Researcher: The target is a pyocin activator PrtN family protein from Burkholderiales, with this sequence: MTDTKNILGEDMLPLNDIAEQVFNITPRIAQRKAATNTLPIPAFRINGTRKGPLYVLRDDLEKWIKDRTERAKSQHRKMQAV
The starting binder, a nanobody numbered sequentially along its chain, is: QVQLVETGGGLVQAGGSLRLSCAASGRIFKYLNMAWFRQAPGTEREFVALIARDGSTNYADSVKGRFVISRDNDKNMAYLQMNSLKSEDTAIYYCGALFGSSSGGRPLSGDILYWGQGTQVTVSS

Modelled complex:
Amino acid sequence: MTDTKNILGEDMLPLNDIAEQVFNITPRIAQRKAATNTLPIPAFRINGTRKGPLYVLRDDLEKWIKDRTERAKSQHRKMQAV
Amino acid sequence: QVQLVETGGGLVQAGGSLRLSCAASGRIFKYLNMAWFRQAPGTEREFVALIARDGSTNYADSVKGRFVISRDNDKNMAYLQMNSLKSEDTAIYYCGALFGSSSGGRPLSGDILYWGQGTQVTVSS
Repeated sequence: MTDTKNILGEDMLPLNDIAEQVFNITPRIAQRKAATNTLPIPAFRINGTRKGPLYVLRDDLEKWIKDRTERAKSQHRKMQAV
Repeated sequence: QVQLVETGGGLVQAGGSLRLSCAASGRIFKYLNMAWFRQAPGTEREFVALIARDGSTNYADSVKGRFVISRDNDKNMAYLQMNSLKSEDTAIYYCGALFGSSSGGRPLSGDILYWGQGTQVTVSS
């Protein structure tokens, strides 16, 4: 039997806790974007709940952050080359 | 964005001690593994130490027994106590962060999601 408490924060993170620092949006806006499927990465509820908190997968979050960082580094290098 | 700010660097005699601090912004600190890397001129950034969100630690062989990493989740702080300093420890020290994982192992520099600006540590003979 999988213990969901052990995977919380290791494999998935609560959307409301990360929205401001990672996506630069309020938790309320993050909830709306999740409902309209317009977040940059998928958000979901666990255990089949229809009203519980939303989560994102850690791997999806890390990949998205790294992809944005690599785009920013590439843009910086292009500006320096001029 | 997560901002990391290092303090505590400076000039110290060989055999001396310094304590580096890394202040992190925001409420996601408790989801992060925190790490220190260092870079001397003309070298690649090298791993020094990691403290996982659960408090477990990992050290580079070159610093084991001399450096101690710690964290304070209430203050959003990570610390590196550096004892018995050697001239080889001279470098810019960078605080880094990544989301915690069950693997808890030594990160590569490419695994780090957020970096601080660095603080200079200079060990004179």
All that is said here about structure and binding rests on computational prediction, not on measurement. The first variant takes the starting design as its reference and carries p.Tyr31Ser in CDR1 and p.Ser101Tyr in CDR3. Any predicted binding penalty from the pair?

Modeller: Yes, a large one is predicted, so the reference stays as it is. In the reference, the binder's Tyr31 lies against the target's Leu13, Pro14 and Asp17 and hydrogen-bonds to Asp17, while Ser101 only grazes the target's Arg58. The variant gets no reliable pose, so its new contacts can't be read. Serine is probably too small to replace the tyrosine ring, but the two substitutions aren't separated.

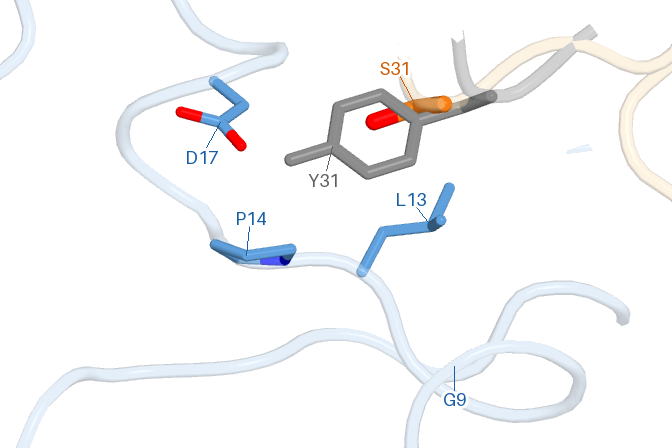
Close-up of p.Tyr31Ser, with the old side chain gray, the new one orange and target residues, including Leu13, Pro14 and Asp17, blue. Dashes in these pictures mark polar contacts in a single prediction; the text counts only contacts that most of the models share.

Researcher: Next, p.Ile28Lys in CDR1 with p.Gly100Gln in CDR3. Does this pair do anything to predicted binding at all?

Modeller: Yes, it weakens it severely, according to the model, and the reference is kept. Ile28 of the binder rests on the target's Ile18 and Gln21, and its backbone hydrogen-bonds to Gln21. Gly100 makes only slight contact with the target's Arg58. The variant isn't placed with confidence. A charged lysine plausibly suits the neighborhood of Ile18 poorly, though the glutamine may share the blame.

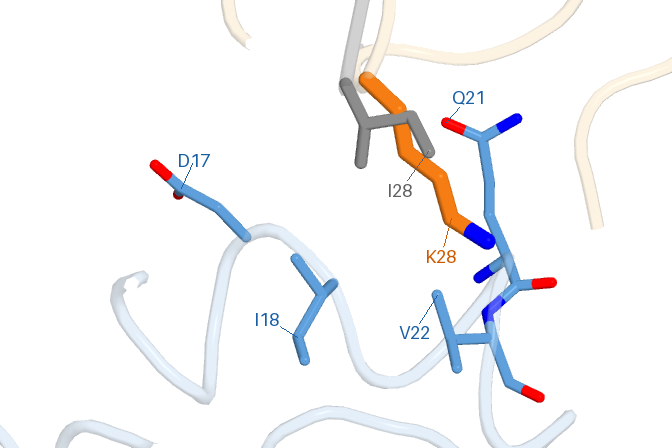
Close-up of p.Ile28Lys laid onto the earlier design's pose, with the target's Ile18 and Gln21 among the residues drawn.

Researcher: Now p.Lys30Arg in CDR1 and p.Arg53Tyr in CDR2. True or false: compared with the reference, the pair changes predicted binding very little?

Modeller: False; binding is predicted to improve, and both substitutions are carried forward. Arg53 had a side-chain hydrogen bond to the backbone of the target's Gly9. Tyr53 instead lies against the target's Asp3 and Arg58 and hydrogen-bonds to Asp11. Tyrosine's ring and hydroxyl may use this patch better than a positive charge near Arg58 does. Position 30 gives up a marginal contact with Asp17, and Tyr31 gains a backbone hydrogen bond to Arg58.

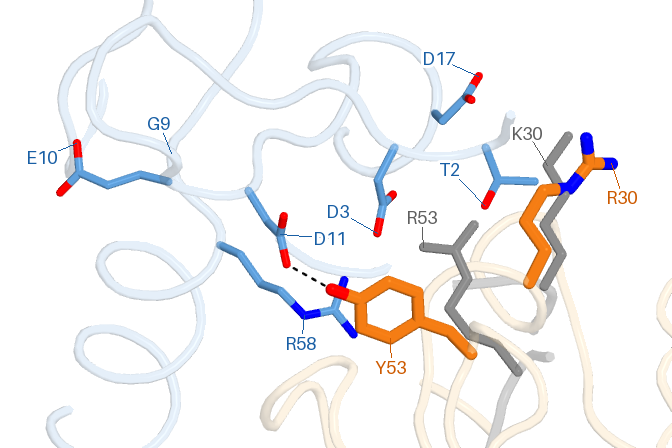
Close-up of p.Arg53Tyr and p.Lys30Arg, with the target's Asp3, Asp11 and Arg58 among the residues drawn.

Researcher: The next variant has p.Met34Ile in CDR1 and p.Phe99Trp in CDR3. Does it compromise predicted binding relative to the reference?

Modeller: No, it roughly matches it in the predictions, so the reference doesn't change. Phe99 of the binder sits among the target's Leu13, Arg58, Leu61, Glu62 and Ile65, with backbone hydrogen bonds to Arg58 and Glu62. Trp99 touches the same five residues but loses those hydrogen bonds, and Leu113 loses its contact with the target's Lys66. Tryptophan's larger aromatic surface may offset the losses. Position 34 has no steady target contact in either design.

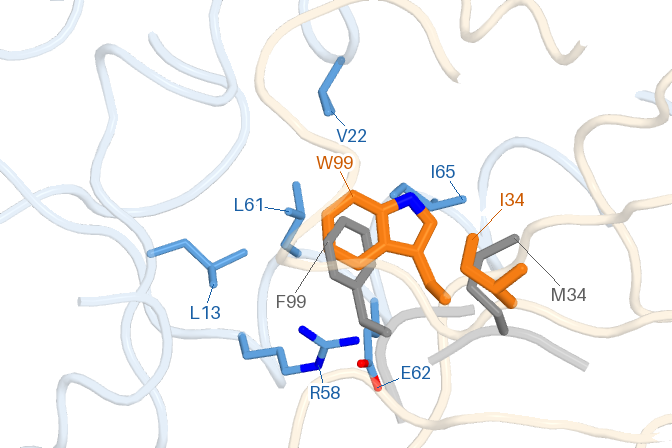
Close-up of p.Phe99Trp and p.Met34Ile, with the target's Leu13, Leu61 and Ile65 among the residues drawn.

Researcher: Two contact residues change next: p.Tyr31Phe and p.Phe99Gln. Any predicted binding penalty?

Modeller: Yes, a heavy one is expected, and the reference stands. Phenylalanine keeps the ring at position 31 but lacks the hydroxyl, so it can't preserve the side-chain hydrogen bond to the target's Asp17. Glutamine puts a polar, non-aromatic side chain where Phe99 met Leu13, Leu61 and Ile65. Either change could plausibly hurt. With no dependable pose and no separate test, the share of each is unknown.

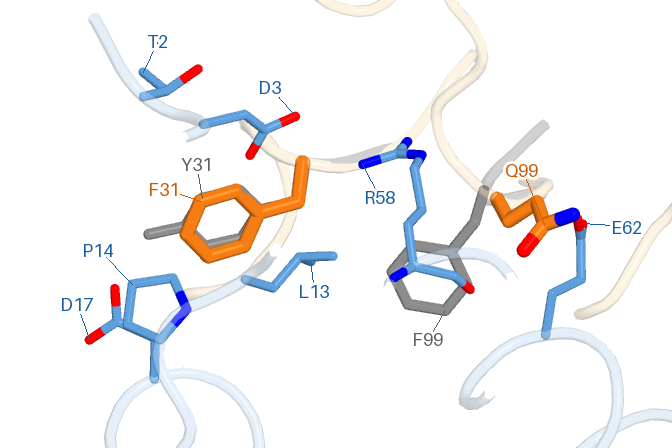
Close-up of p.Tyr31Phe and p.Phe99Gln laid onto the earlier design's pose, with the target's Leu13, Asp17 and Arg58 among the residues drawn.

Researcher: What about p.Phe99Tyr with p.Gly100Thr, neighbors in CDR3? Does the pair do anything to predicted binding?

Modeller: Yes, it weakens it greatly in the model, and the reference is retained. In that reference, the backbones of both Phe99 and Gly100 hydrogen-bond to the target's Arg58 and Glu62. The variant has no trustworthy pose to compare. Tyrosine keeps an aromatic ring but brings a hydroxyl toward a largely hydrophobic site, which may be unfavorable. Threonine also adds a side chain where glycine had none, so the cause remains open.

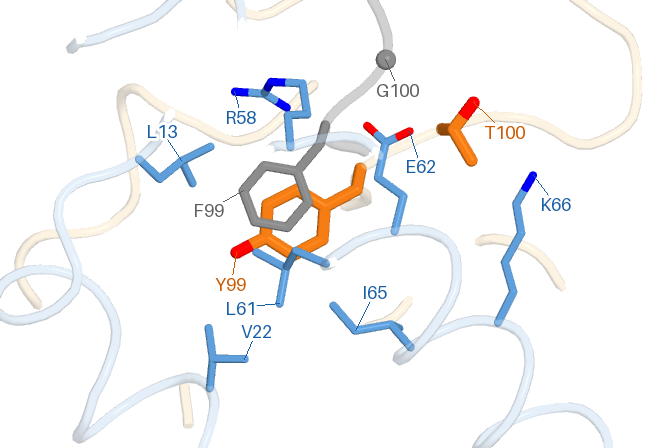
Close-up of p.Phe99Tyr and p.Gly100Thr, with the target's Arg58, Leu61 and Glu62 among the residues drawn.

Researcher: Then p.Phe99Trp again, this time with p.Asp111Glu, also in CDR3. True or false: predicted binding changes very little compared with the reference?

Modeller: False; the predictions show an improvement, and both substitutions join the reference. Trp99 touches the target's Leu13, Val22, Arg58, Leu61 and Ile65 and keeps a backbone hydrogen bond to Arg58. It gains Val22 but gives up Glu62. Glu111 loses the salt bridge that Asp111 made with the target's Lys66, and Leu113 again loses Lys66. The broad, mostly hydrophobic contact of tryptophan may outweigh these losses, but the benefit belongs to the pair.

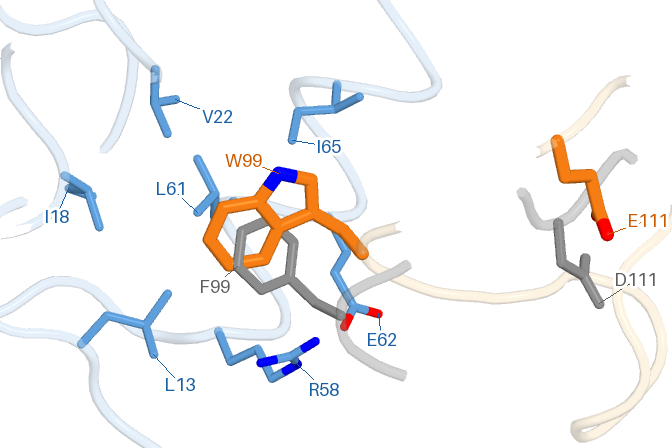
Close-up of p.Phe99Trp and p.Asp111Glu, with the target's Leu13, Val22, Arg58 and Leu61 among the residues drawn.

Researcher: Suppose two positions return to their starting residues: p.Tyr53Arg and p.Trp99Phe. Does that compromise predicted binding relative to the reference?

Modeller: Yes, it compromises it badly by the model's ranking, so Tyr53 and Trp99 stay. Arg53 regains its hydrogen bond to the backbone of the target's Gly9 but loses Asp11 and lies close to Arg58, another positive charge. Phe99 regains Glu62 but loses Val22. The whole pose shifts, and new contacts with the target's Glu10 and Lys66 don't rescue the ranking. Repulsion between the two arginines may contribute.

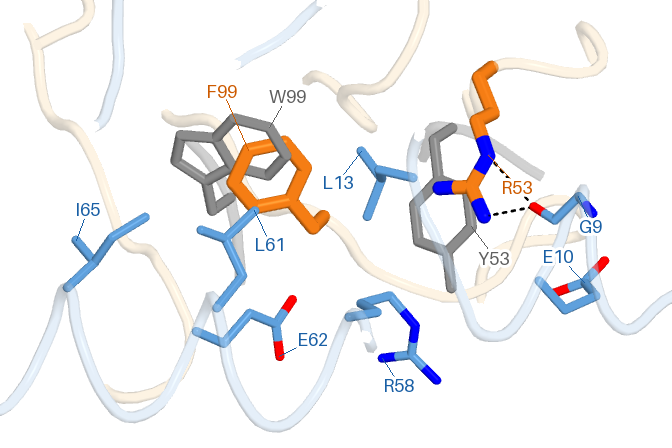
Close-up of p.Trp99Phe and p.Tyr53Arg, with the target's Gly9, Arg58 and Glu62 among the residues drawn.

Researcher: The same positions again, now as p.Tyr53Asp and p.Trp99Met. Any predicted binding penalty?

Modeller: Yes, a large penalty is predicted, and the reference is unchanged. Aspartate might seem a good partner for the target's positively charged Arg58, but it has no ring to lay against it. Methionine is hydrophobic yet not aromatic, so it can't reproduce tryptophan's surface over Leu13, Val22 and Leu61. Losing both rings is a plausible cause, although the variant has no confident placement to confirm it.

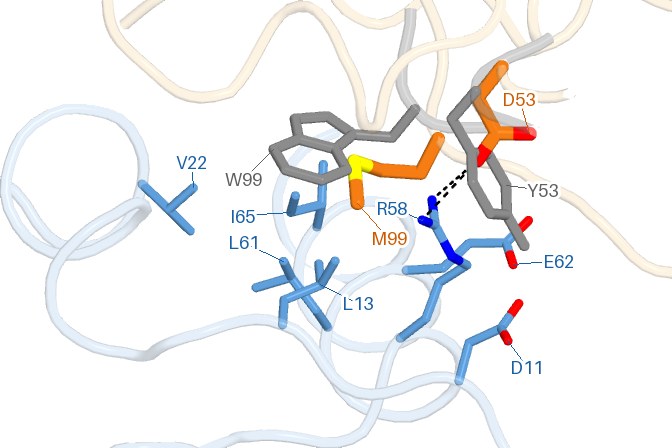
Close-up of p.Trp99Met and p.Tyr53Asp, with the target's Asp11, Leu13, Val22 and Arg58 among the residues drawn.

Researcher: Next come p.Asn33Tyr in CDR1 and p.Gly100Thr in CDR3. Do they do anything to predicted binding?

Modeller: Yes, they weaken it, though less drastically than the variant before, and the reference holds. Asn33 had a slight contact with the target's Arg58, and Tyr33 has no steady one. Thr100 presses against Glu62, which Gly100 only brushed. Meanwhile Tyr53 loses its hydrogen bond to the target's Asp11 and leans on Glu10 instead. That lost bond may explain the weaker prediction, but which substitution disturbs it isn't clear.

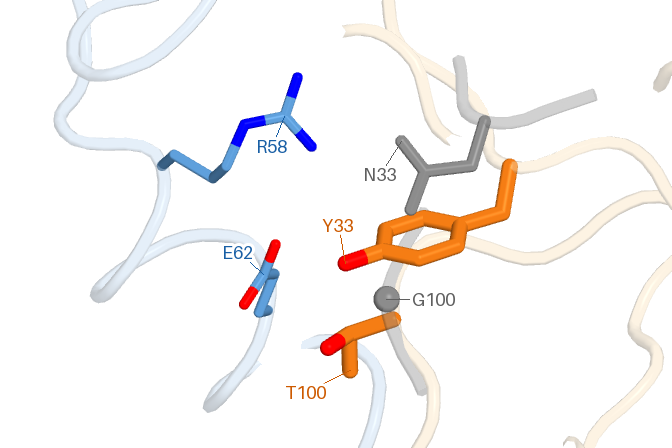
Close-up of p.Gly100Thr and p.Asn33Tyr, with the target's Arg58 and Glu62 drawn.

Researcher: True or false: p.Gly26Leu in CDR1 with p.Trp99Lys in CDR3 changes predicted binding very little compared with the reference?

Modeller: False; binding is predicted to deteriorate sharply, and neither substitution is kept. Gly26 has only light contact with the target's Gln21, whereas Trp99 fills the site around Leu13, Val22 and Leu61. Lysine there brings a positive charge to a hydrophobic area that also includes Arg58, a likely problem. The pose is too uncertain to show what leucine does.

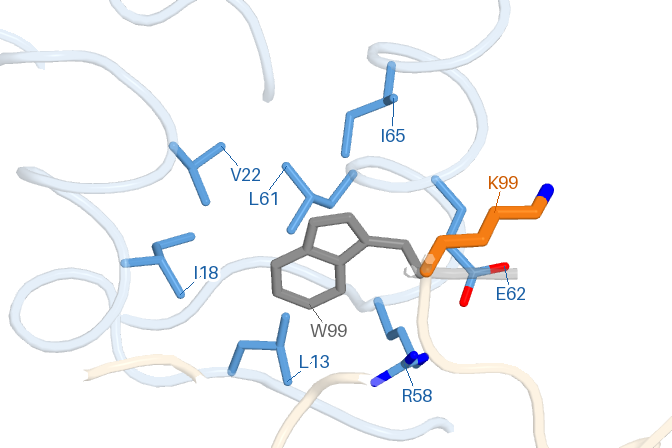
Close-up of p.Trp99Lys laid onto the earlier design's pose, with the target's Leu13, Val22, Arg58 and Leu61 among the residues drawn.

Researcher: And p.Tyr53Ser with p.Gly100Ile: does the pair compromise predicted binding relative to the reference?

Modeller: Yes, the model has it compromising binding severely, so the reference remains. Tyr53 lies against the target's Arg58 and hydrogen-bonds to Asp11. Serine keeps a hydroxyl but has no ring and is much smaller, so it probably can't cover the same surface. Isoleucine adds bulk at a position that touched Glu62 only lightly. No confident pose separates their effects.

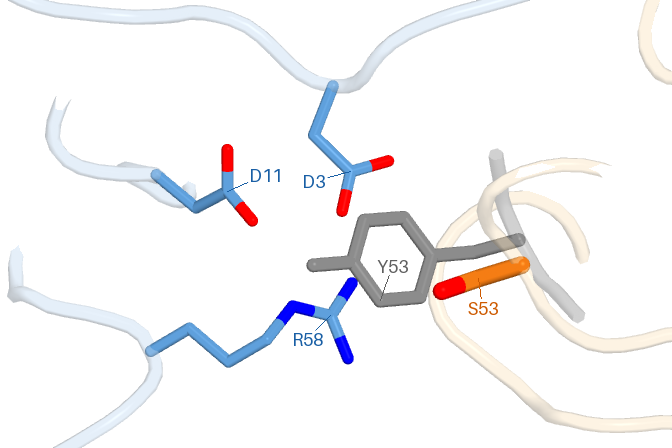
Close-up of p.Tyr53Ser, with the target's Asp3, Asp11 and Arg58 drawn.

Researcher: In CDR1, p.Tyr31Lys comes with p.Asn33Phe. Any predicted binding penalty?

Modeller: Yes, the predicted penalty is again large, and the reference carries on. Lysine's positive charge could in principle suit the target's Asp17, but it lacks the ring that tyrosine sets against Leu13 and Pro14. That loss may matter more than the charge. Phe33 replaces a residue with only slight contact to Arg58, and its own effect is hidden by the pairing and the unreliable pose.

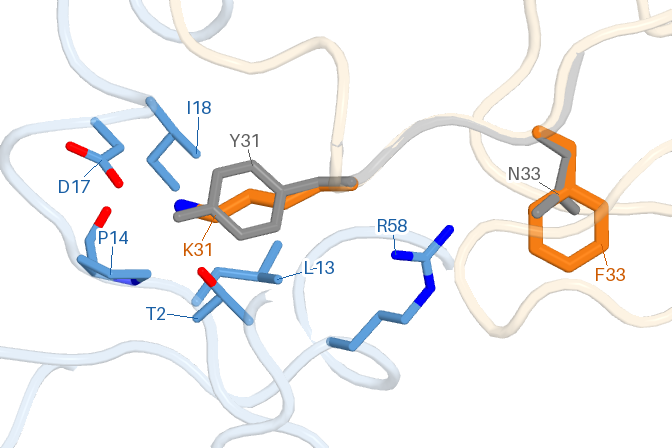
Close-up of p.Tyr31Lys and p.Asn33Phe laid onto the earlier design's pose, with the target's Leu13, Pro14 and Asp17 among the residues drawn.

Researcher: Does p.Gly26Val, combined with p.Tyr114Arg in CDR3, do anything to predicted binding?

Modeller: Yes, it weakens it markedly in the predictions, so both substitutions are dropped. Gly26 and Tyr114 each have only marginal contact with the target's Gln21, and those contacts don't explain so large a drop. Valine's added bulk or arginine's charge could be responsible, but the variant has no settled pose to tell them apart.

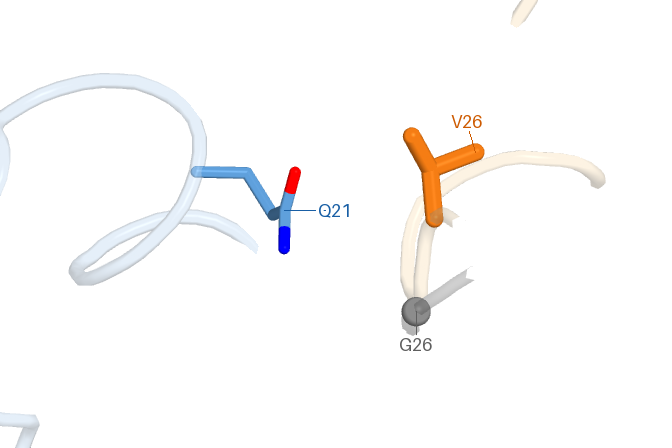
Close-up of p.Gly26Val, with the target's Gln21 drawn.

Researcher: A single substitution now: p.Ile28Leu. True or false: predicted binding changes very little compared with the reference?

Modeller: False; it is predicted to deteriorate greatly, and Ile28 is retained. Here the effect belongs to one substitution. Leucine is as hydrophobic as isoleucine and similar in size, so polarity can't be the reason. The different branching may fit less well against the target's Ile18 and Gln21, but without a confident pose that remains a guess.

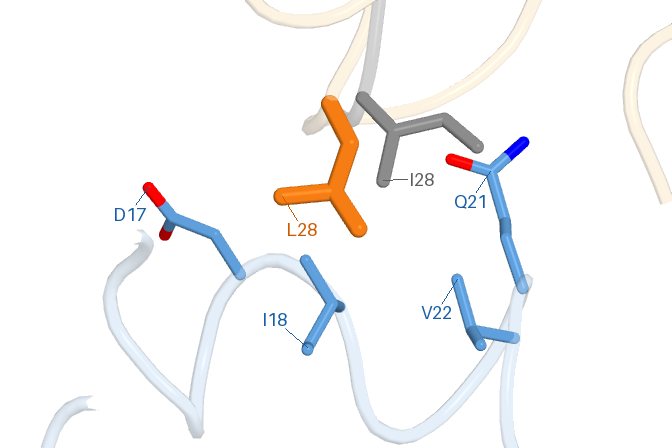
Close-up of p.Ile28Leu laid onto the earlier design's pose, with the target's Ile18 and Gln21 among the residues drawn.

Researcher: Another single one: p.Ser101Val in CDR3. Does it compromise predicted binding relative to the reference?

Modeller: No, it's an improvement by prediction, and Val101 is carried forward. Neither serine nor valine has a steady contact with the target here, so the interface doesn't explain the gain. An indirect effect on the CDR3 loop is possible, but nothing in the contacts shows it.

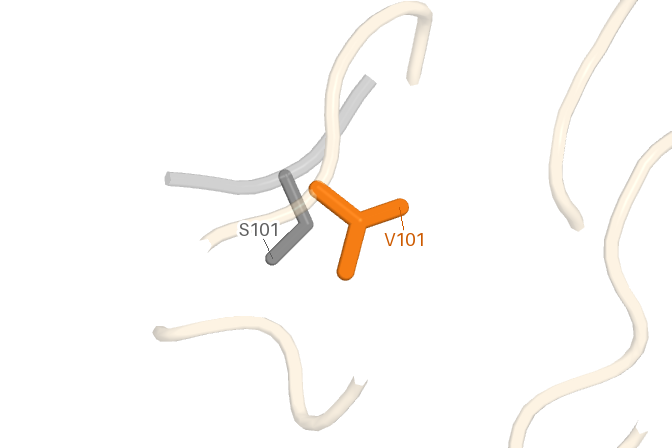
Close-up of p.Ser101Val, with no target residue near enough to be drawn.

Researcher: With Val101 in the reference, consider p.Asn33Asp and p.Trp99Tyr. Any predicted binding penalty?

Modeller: Yes, a large one is computed, and the reference keeps Asn33 and Trp99. Tyrosine is aromatic but smaller than tryptophan, and its hydroxyl may sit poorly near the target's Leu13, Val22 and Leu61. Aspartate adds a negative charge where asparagine had only faint contact with Arg58. The pose is unreliable, so the damage can't be divided between them.

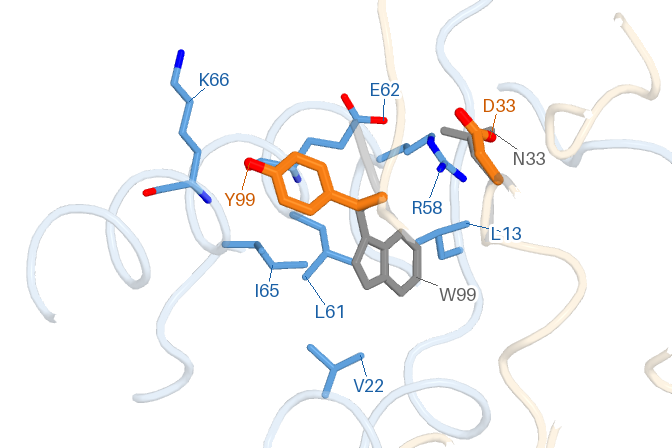
Close-up of p.Trp99Tyr and p.Asn33Asp laid onto the earlier design's pose, with the target's Leu13, Val22, Arg58 and Leu61 among the residues drawn.

Researcher: And p.Gly100Thr with p.Leu108Ser, both in CDR3: does this do anything to predicted binding?

Modeller: Yes, it weakens it, though not catastrophically, and the reference is unchanged. Thr100 touches the target's Glu62 as lightly as Gly100 did, and position 108 has no steady contact before or after. The visible loss is elsewhere: Tyr53 no longer lies against the target's Asp11. That may contribute, but the contacts don't show which substitution causes it.

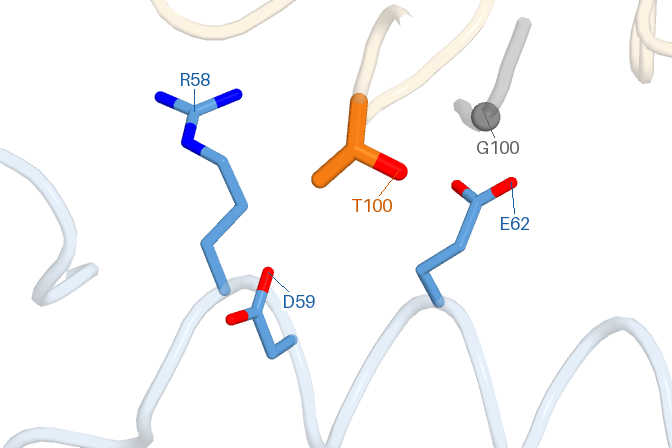
Close-up of p.Gly100Thr, with the target's Arg58, Asp59 and Glu62 drawn.

Researcher: Which design is the overall best, then, and what does this target want from a binder?

Modeller: The best is the reference carrying p.Lys30Arg, p.Arg53Tyr, p.Phe99Trp, p.Ser101Val and p.Asp111Glu. It is predicted to bind far better than the starting design, with moderate confidence in its interface. Its sequence is: QVQLVETGGGLVQAGGSLRLSCAASGRIFRYLNMAWFRQAPGTEREFVALIAYDGSTNYADSVKGRFVISRDNDKNMAYLQMNSLKSEDTAIYYCGALWGVSSGGRPLSGEILYWGQGTQVTVSS

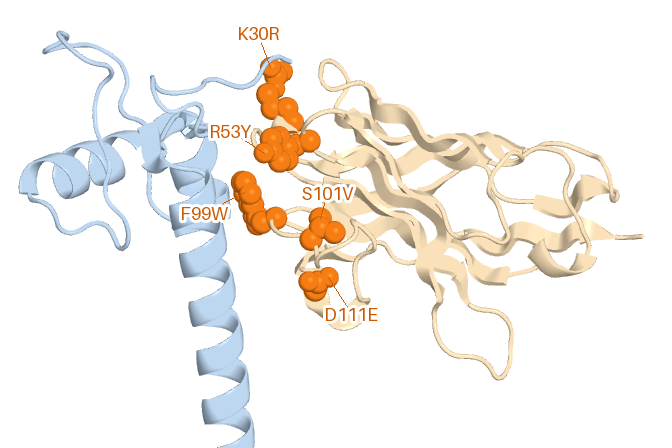
The whole final complex, with the target pale blue, the binder pale orange and the side chains that differ from the start shown as orange spheres.

Modeller: The predictions favor a large aromatic side chain at position 99, set among the target's Leu13, Val22, Arg58, Leu61 and Ile65. Tryptophan does best there, phenylalanine serves in the earlier designs, and tyrosine, methionine, glutamine and lysine appear only in variants that fall far behind. Position 53 favors tyrosine, which meets Arg58 and Asp11; arginine, aspartate and serine all accompany large losses.

In CDR1, position 31 seems to need both tyrosine's ring, for Leu13 and Pro14, and its hydroxyl, for Asp17. Position 28 favors isoleucine against Ile18 and Gln21, and even leucine alone is predicted to be costly. Arg27 forms a salt bridge with the target's Asp17 and is never varied, so keeping it is prudent rather than proven.

Gly26 and Gly100 are best left alone, though their replacements were always tested in pairs. Valine at 101 is favored for reasons the contacts don't reveal. The salt bridge from Asp111 to Lys66 looks dispensable, since the pair that loses it still improves. Above all, the predictions advise against placing charged or small polar side chains where the binder's aromatic residues meet this target.